Antibody Fv design against UPF0125 protein Lsai_1036

The target is UPF0125 protein Lsai_1036 from Legionellaceae.

Target sequence: MIKVEVVYVPVTKAVVHRALDLKPGATVSDALHASEIYEIHPETRGYSVGIFSKQVSLAHVLKEGDRIEIYRPLILDPKESRRKKANVLSEKNKI

Starting Fv: VH: QVQLKESGPGLVAPSQSLSITCTVSGFSLTDYGVHWVRQPPGKGLEWLGVILDDEDKQYNSALMSRLSINRDNSKSQVFLKLNSLQTDDTAIYYCARMDTWTTLALDYWGQGTLVTVSA VL: DIQMTQSPASLSASVGETVTITCRASENIYDRLAWYQHKQGKSPQLLVYNAKDLAEGVPSRFSGSGSGTQFSLKINSLQPEDFGSYYCQHIYGGRHTFGGGTKLEIK

Co-folded model of the target and the binder:
């Protein structure tokens, strides 16, 4: 088993901090589902996540001691935000 | 336009090694995972392994002693190598793309390439 | 490793009927499941991800359901082009194994 944490700081509510024991090879997606964060804070569906302040994909394989941080949407540079959104929509539309 | 295409040897003798190349276009290997899946004649789909957008790898536990997956980002290519071939390694081999940021599902597939392992 | 048990292994149905295919996971995989259609001589195609979300371009007569260890794919008003094989795949963890498949024959 590996020990990991999921952390989320809502705007107006208490910090959510969930400690988890997962099988070796577990991913960020697995930890998010095991933490039940989507049930407790449904707004977190689709939020970006990071480990040690670096954004990671949902497929990222976890290591012992990883702390997954769920990021509230930030006010981003409009140009950067438009580029990221356009790229995601372009890839989805090709399907 | 997203495309994947497998290129393999067709016929290979037992005990030798299989090498298959998946050439991709329309996306960057640094943004998506690529999986390998095979289908033996008359059987179902068998997952072989994945190379992720960050180059981390996972293999089918039954095959991991014989299997390796690598890539060359500059050529937009992913490579499957399977050693110590047996006749039951005969299959159609597919590569497929995984969206590591949203679905984690295999949204685009190559056309597949048949590999026959026969003396 | 997580085992996916898919049933039935084969089934026959007439155009216009409704069919249901099931998958059982050996442990809780939450909603981490995809469904694929595979027709003879073609590549597999994604139908459903996240257990219930239809992929782009998939007809609404397909629907996925379930969570945890029990999942279903339902095809309403079966069409001639729906004949073929169907596979579930779990996407929990790093190893994404398939179910044994279901061959759907139109009769």

All structures and binding outcomes here come from prediction, and none has been measured.

Where H:Asp54→Glu is made, predicted affinity is about the same, and the starting design stays. (H: and L: mark the binder's heavy and light chains, each numbered sequentially; unprefixed residues are the target's.) In CDR-H2, H:Asp54 only grazes His60, and the longer glutamate finds no steady partner. The pose shifts, bringing H:Asp56 against Val61 but breaking the backbone hydrogen bond from H:Thr100 to Leu58, changes that may offset each other.

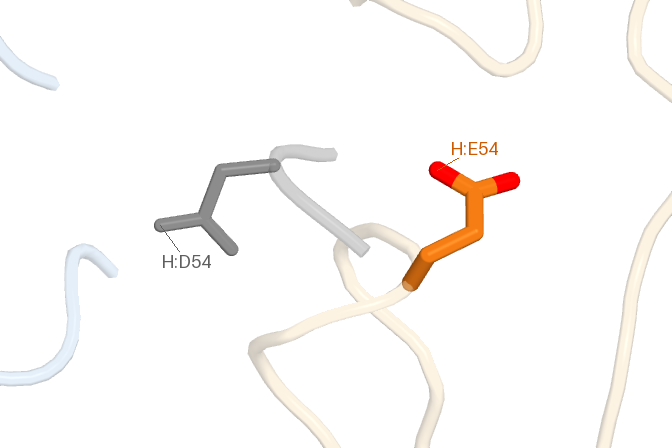
H:Asp54→Glu, with the old binder laid onto the new pose and the old side chain gray and the new orange; target residues, blue in close-ups, are too distant to be drawn. Dashes in these pictures mark polar contacts in a single prediction; the text goes by what most predictions agree on, which may be fewer bonds.

In the modelling, H:Met98→Leu/L:Glu27→Tyr/L:Asp31→His appears to compromise binding. Either residue at H:98 just brushes Ala59. In CDR-L1, tyrosine rests against Lys23 where glutamate formed a salt bridge, and histidine gives up the aspartate's hydrogen bond to His33. The shifted pose links H:Asp53 to Ser57 but parts H:Trp101 from Val56. Removing two well-paired acids is a plausible cause, though no substitution is isolated.

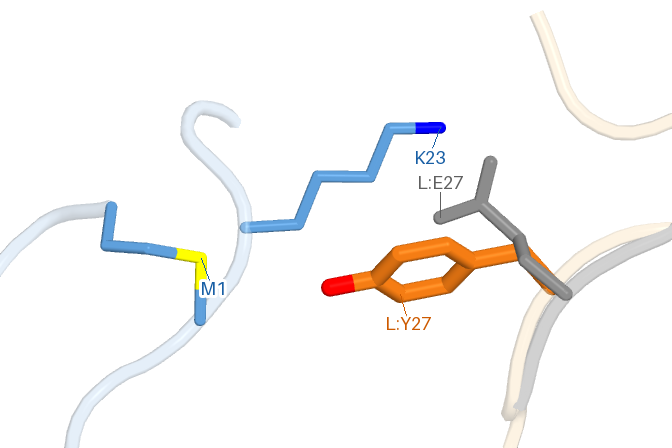
L:Glu27→Tyr near Met1 and Lys23, with the old binder laid onto the new pose.

With H:Thr100→Val, the binder is predicted to bind far more strongly, and this variant becomes the best design so far. This CDR-H3 residue keeps its backbone hydrogen bond to Leu58 and its packing against Ala59, and now also presses on Ser57. The pose adjusts, and H:Asp53 hydrogen-bonds to Ser57. Valine has threonine's branched shape with a methyl in place of the hydroxyl, which probably suits close packing against this target loop.

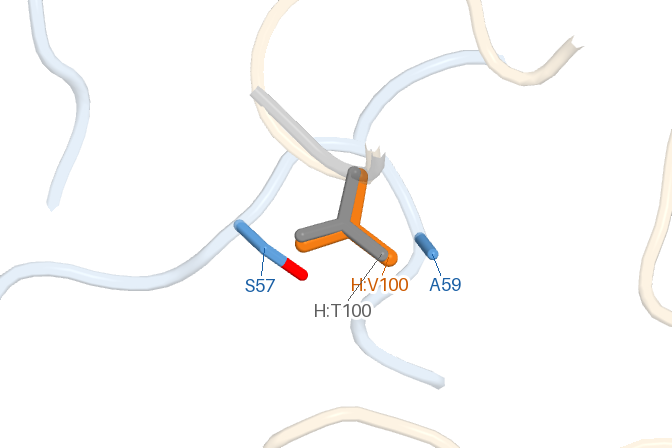
H:Thr100→Val beside Ser57 and Ala59.

L:Glu27→Asp is expected to hurt binding and is dropped. The shorter acid still forms the salt bridge with Lys23, but the pose moves. H:Leu104 and L:Tyr30 gain some packing, while H:Asp53 and H:Asp54 lose hydrogen bonds to Ser57 and His60, and H:Trp101 leaves Gln55. Reaching the lysine with a shorter side chain may pull the heavy chain out of place.

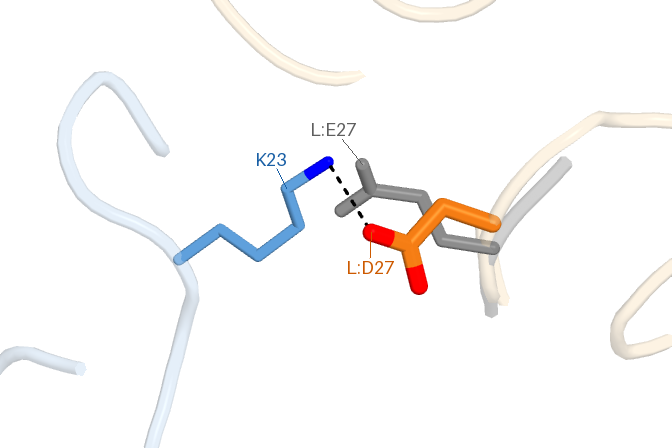
L:Glu27→Asp beside Lys23, with the old binder laid onto the new pose.

For L:Asp31→Tyr, the computed result is much weaker binding. Aspartate hydrogen-bonds to His33 on the target helix, whereas tyrosine hardly reaches it. Neighbouring L:Tyr30 slides from His33 toward Ala34, and both CDR-H2 hydrogen bonds go, despite a little new packing elsewhere. A bulky, uncharged ring seems a poor replacement for the small acid here.

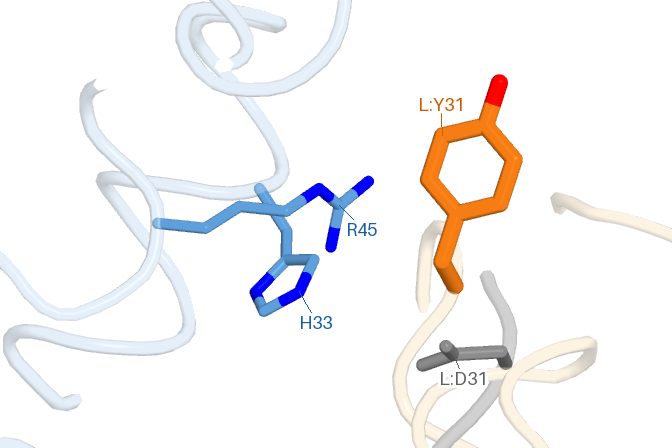
L:Asp31→Tyr near His33 and Arg45.

Where H:Leu52→Asn/H:Val100→Ile/L:Tyr92→Phe is made, modelled affinity is roughly preserved, and the best design so far is unchanged. Isoleucine keeps all of valine's contacts, and phenylalanine in CDR-L3 lies against Asp30 as tyrosine did. Asparagine in CDR-H2 retains only a trace of leucine's contact with Ala59, and the hydrogen bonds of H:Asp53 and H:Asp54 disappear. The set is tolerated, though individual gains and losses could be cancelling.

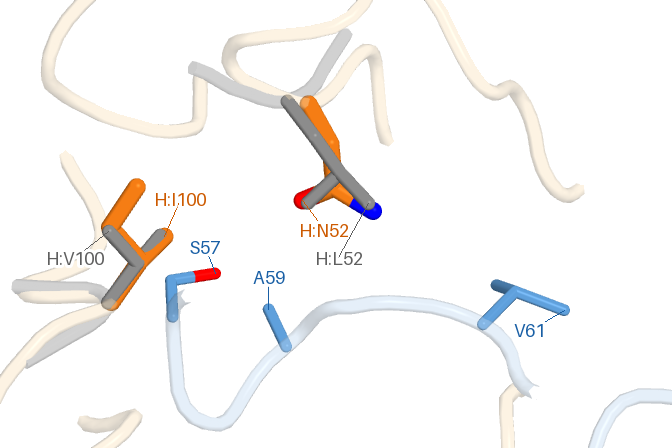
H:Val100→Ile and H:Leu52→Asn near Ser57, Ala59 and Val61.

L:Arg32→Met appears in the predictions to boost binding and is carried forward. Arginine in CDR-L1 both packs against His33 and hydrogen-bonds to it; methionine forgoes the bond and lies across Ser29 and His33. In the shifted pose, L:Tyr30 meets Ala34 and L:Asn50 hydrogen-bonds to Arg45, although H:Asp54 loses its bond to His60. A flexible nonpolar chain may fit the helix better, and removing a positive charge may ease the approach to Arg45.

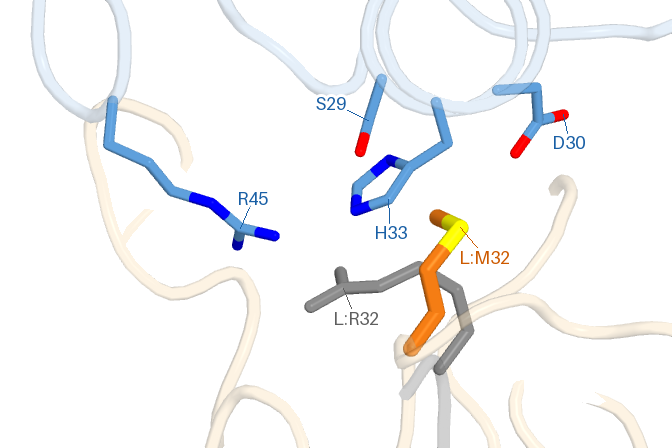
L:Arg32→Met among Ser29, Asp30, His33 and Arg45.

Evaluated again on this newer background, H:Asp54→Glu is predicted to bind more weakly than the best design so far. As before, a faint contact with His60 vanishes and the pose shifts. The contacts do not explain why the substitution costs more now, but glutamate helps in neither setting.

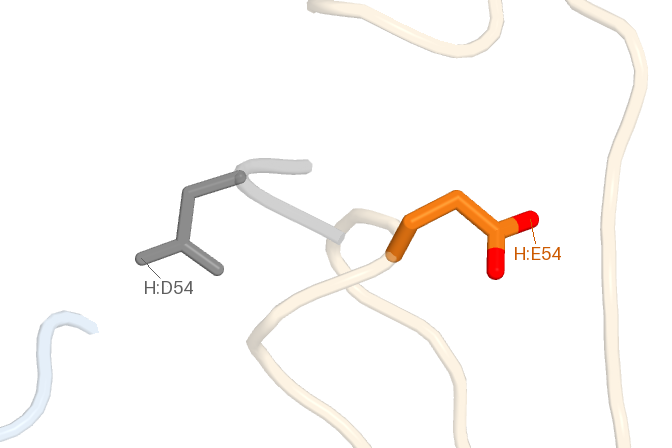
H:Asp54→Glu, with the old binder laid onto the new pose and no target residue near enough to draw.

H:Tyr108→Phe makes little difference to predicted binding and is not kept. Neither ring holds a steady target contact from this position at the end of CDR-H3, so the hydroxyl is probably dispensable.

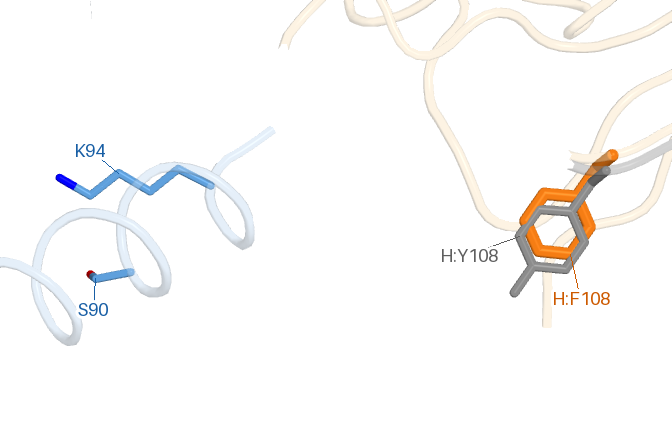
H:Tyr108→Phe, with Ser90 and Lys94 of the target.

The calculation for H:Asp31→Asn/H:Asp107→Lys/H:Tyr108→Leu gives much weaker binding. None of these positions, the first in CDR-H1 and the others in CDR-H3, touches the target steadily before or after. Yet the pose shifts and L:Asn50 loses its bond to Arg45. Altered support for CDR-H3 or the added net positive charge could be responsible, but the contacts cannot settle it.

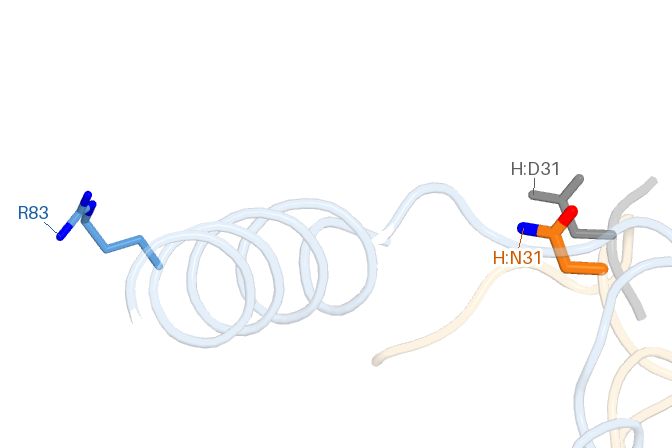
H:Asp31→Asn, with Arg83 of the target.

Where H:Gly26→Phe/H:Leu52→Asn/L:Tyr92→Met is made, predicted affinity climbs, and all three substitutions join the best design so far. Position H:26, in CDR-H1, has no steady target contact with either residue. At H:52 and L:92, packing against Ala59 and Asp30 respectively fades to a light touch. These contacts do not account for the gain, and no single substitution can be credited.

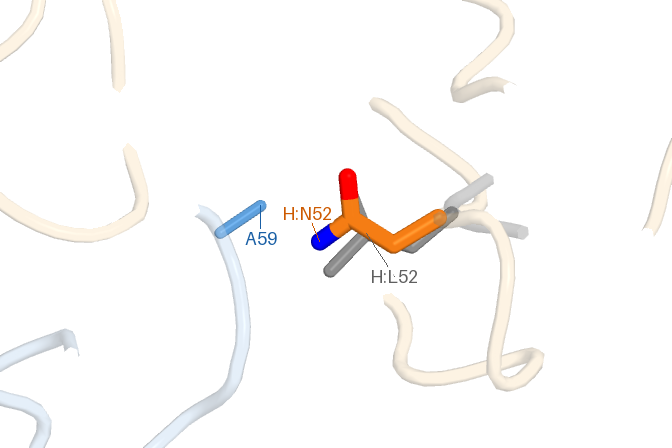
H:Leu52→Asn beside Ala59.

L:Gly94→Arg appears neutral in the modelling and is left out. Glycine in CDR-L3 skims Gly25 and Thr27, while arginine packs against Gly25 and Val61 without forming a salt bridge. There seems to be room for a long side chain, but the new packing may only repay the cost of immobilizing it.

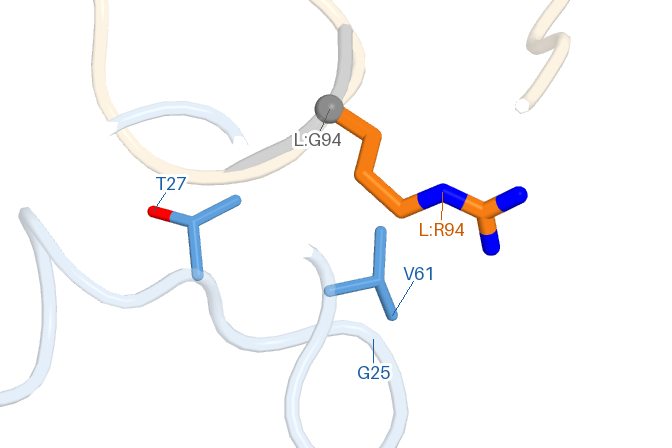
L:Gly94→Arg near Gly25, Thr27 and Val61, with the old binder laid onto the new pose.

With H:Thr102→Arg/H:Leu104→Phe/L:Asn50→Leu, the binder is expected to bind more weakly than the best design so far. Arginine, like threonine, only grazes Leu58. Phenylalanine keeps leucine's packing on Leu58 and Ala59 and adds Ser29, and the shifted pose brings H:Asn52 against Ala59. Leucine in CDR-L2, however, cannot make asparagine's hydrogen bond to Arg45. That loss may outweigh the added packing, though the three effects are not separated.

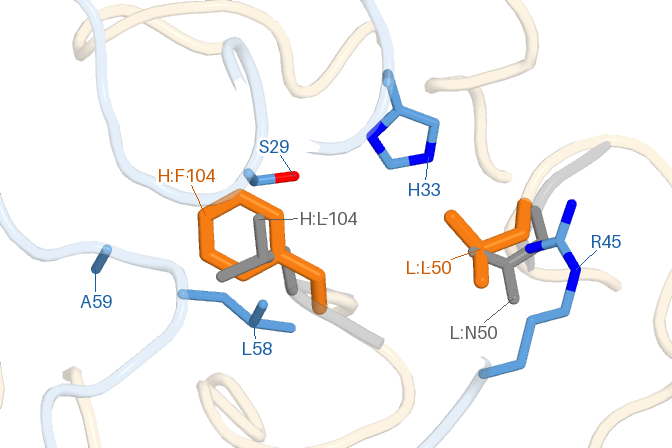
H:Leu104→Phe and L:Asn50→Leu among Ser29, His33, Arg45, Leu58 and Ala59, with the old binder laid onto the new pose.

L:Asp31→Gly hurts modelled binding. By now the aspartate makes a salt bridge with Arg45 as well as its hydrogen bond to His33, and glycine makes neither. The pose shifts so that L:Asp53 pairs with Arg45, while L:Asn50 lets go. Since both glycine and tyrosine fare worse here, the acid's polar contacts probably matter, beyond its size.

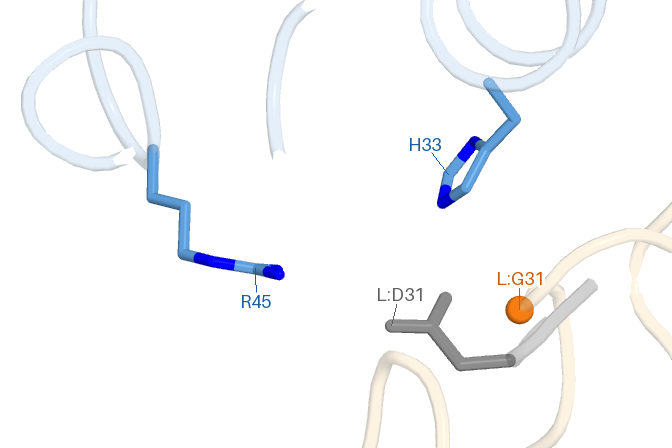
L:Asp31→Gly near His33 and Arg45.

The prediction for H:Val100→Leu/L:Met32→Phe/L:Gly93→Phe is much weaker binding. Leucine keeps valine's contacts. Phenylalanine at L:32 still covers Ser29 and His33 but loses the packing on Asp30 that methionine has by this stage. At L:93, the backbone hydrogen bond to Asp30 breaks, and in the shifted pose H:Leu104 leaves Ala59. The two rings may crowd the helix around Asp30, although neither is tested alone.

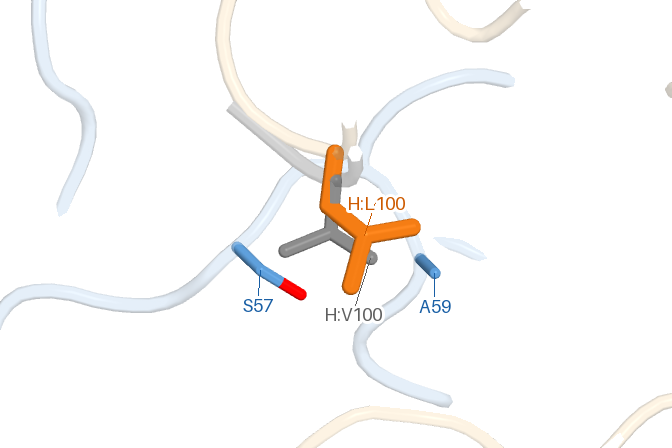
H:Val100→Leu beside Ser57 and Ala59.

The best design overall carries H:Gly26→Phe/H:Leu52→Asn/H:Thr100→Val/L:Arg32→Met/L:Tyr92→Met. It is predicted to bind far better than the starting Fv, with a confidently modelled interface.

Final Fv: VH: QVQLKESGPGLVAPSQSLSITCTVSFFSLTDYGVHWVRQPPGKGLEWLGVINDDEDKQYNSALMSRLSINRDNSKSQVFLKLNSLQTDDTAIYYCARMDVWTTLALDYWGQGTLVTVSA VL: DIQMTQSPASLSASVGETVTITCRASENIYDMLAWYQHKQGKSPQLLVYNAKDLAEGVPSRFSGSGSGTQFSLKINSLQPEDFGSYYCQHIMGGRHTFGGGTKLEIK

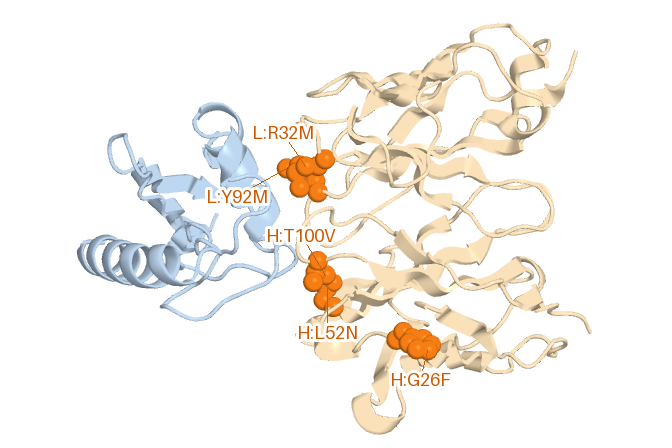
The final complex, with the target pale blue, the binder pale orange and side chains that differ from the start as orange spheres.

The predictions favor a binder that holds the target's Gln55–His60 loop with its heavy chain and the Ser29–Ala34 helix with its light chain. On the loop, they favor a compact, branched nonpolar residue at H:100, valine in particular, with its backbone bonded to Leu58. H:Trp101 and H:Leu104 supply the surrounding packing, and H:Asp53 and H:Asp54 hydrogen-bond to Ser57 and His60. On the helix, they favor flexible, uncharged methionine at L:32 beside the ring of L:Tyr30, with L:Gly93 bonding to Asp30 through its backbone.

Around that packing, the favored designs keep polar partners in place: the full reach of L:Glu27 for Lys23, L:Asp31 for His33 and Arg45, and L:Asn50 for Arg45. The predictions argue against shortening L:Glu27, lengthening H:Asp54 or replacing L:Asp31. Less certainly, since these changes come only in combination, they also disfavor aromatic rings at L:32 and L:93, a nonpolar residue at L:50, and charge reversal at H:107.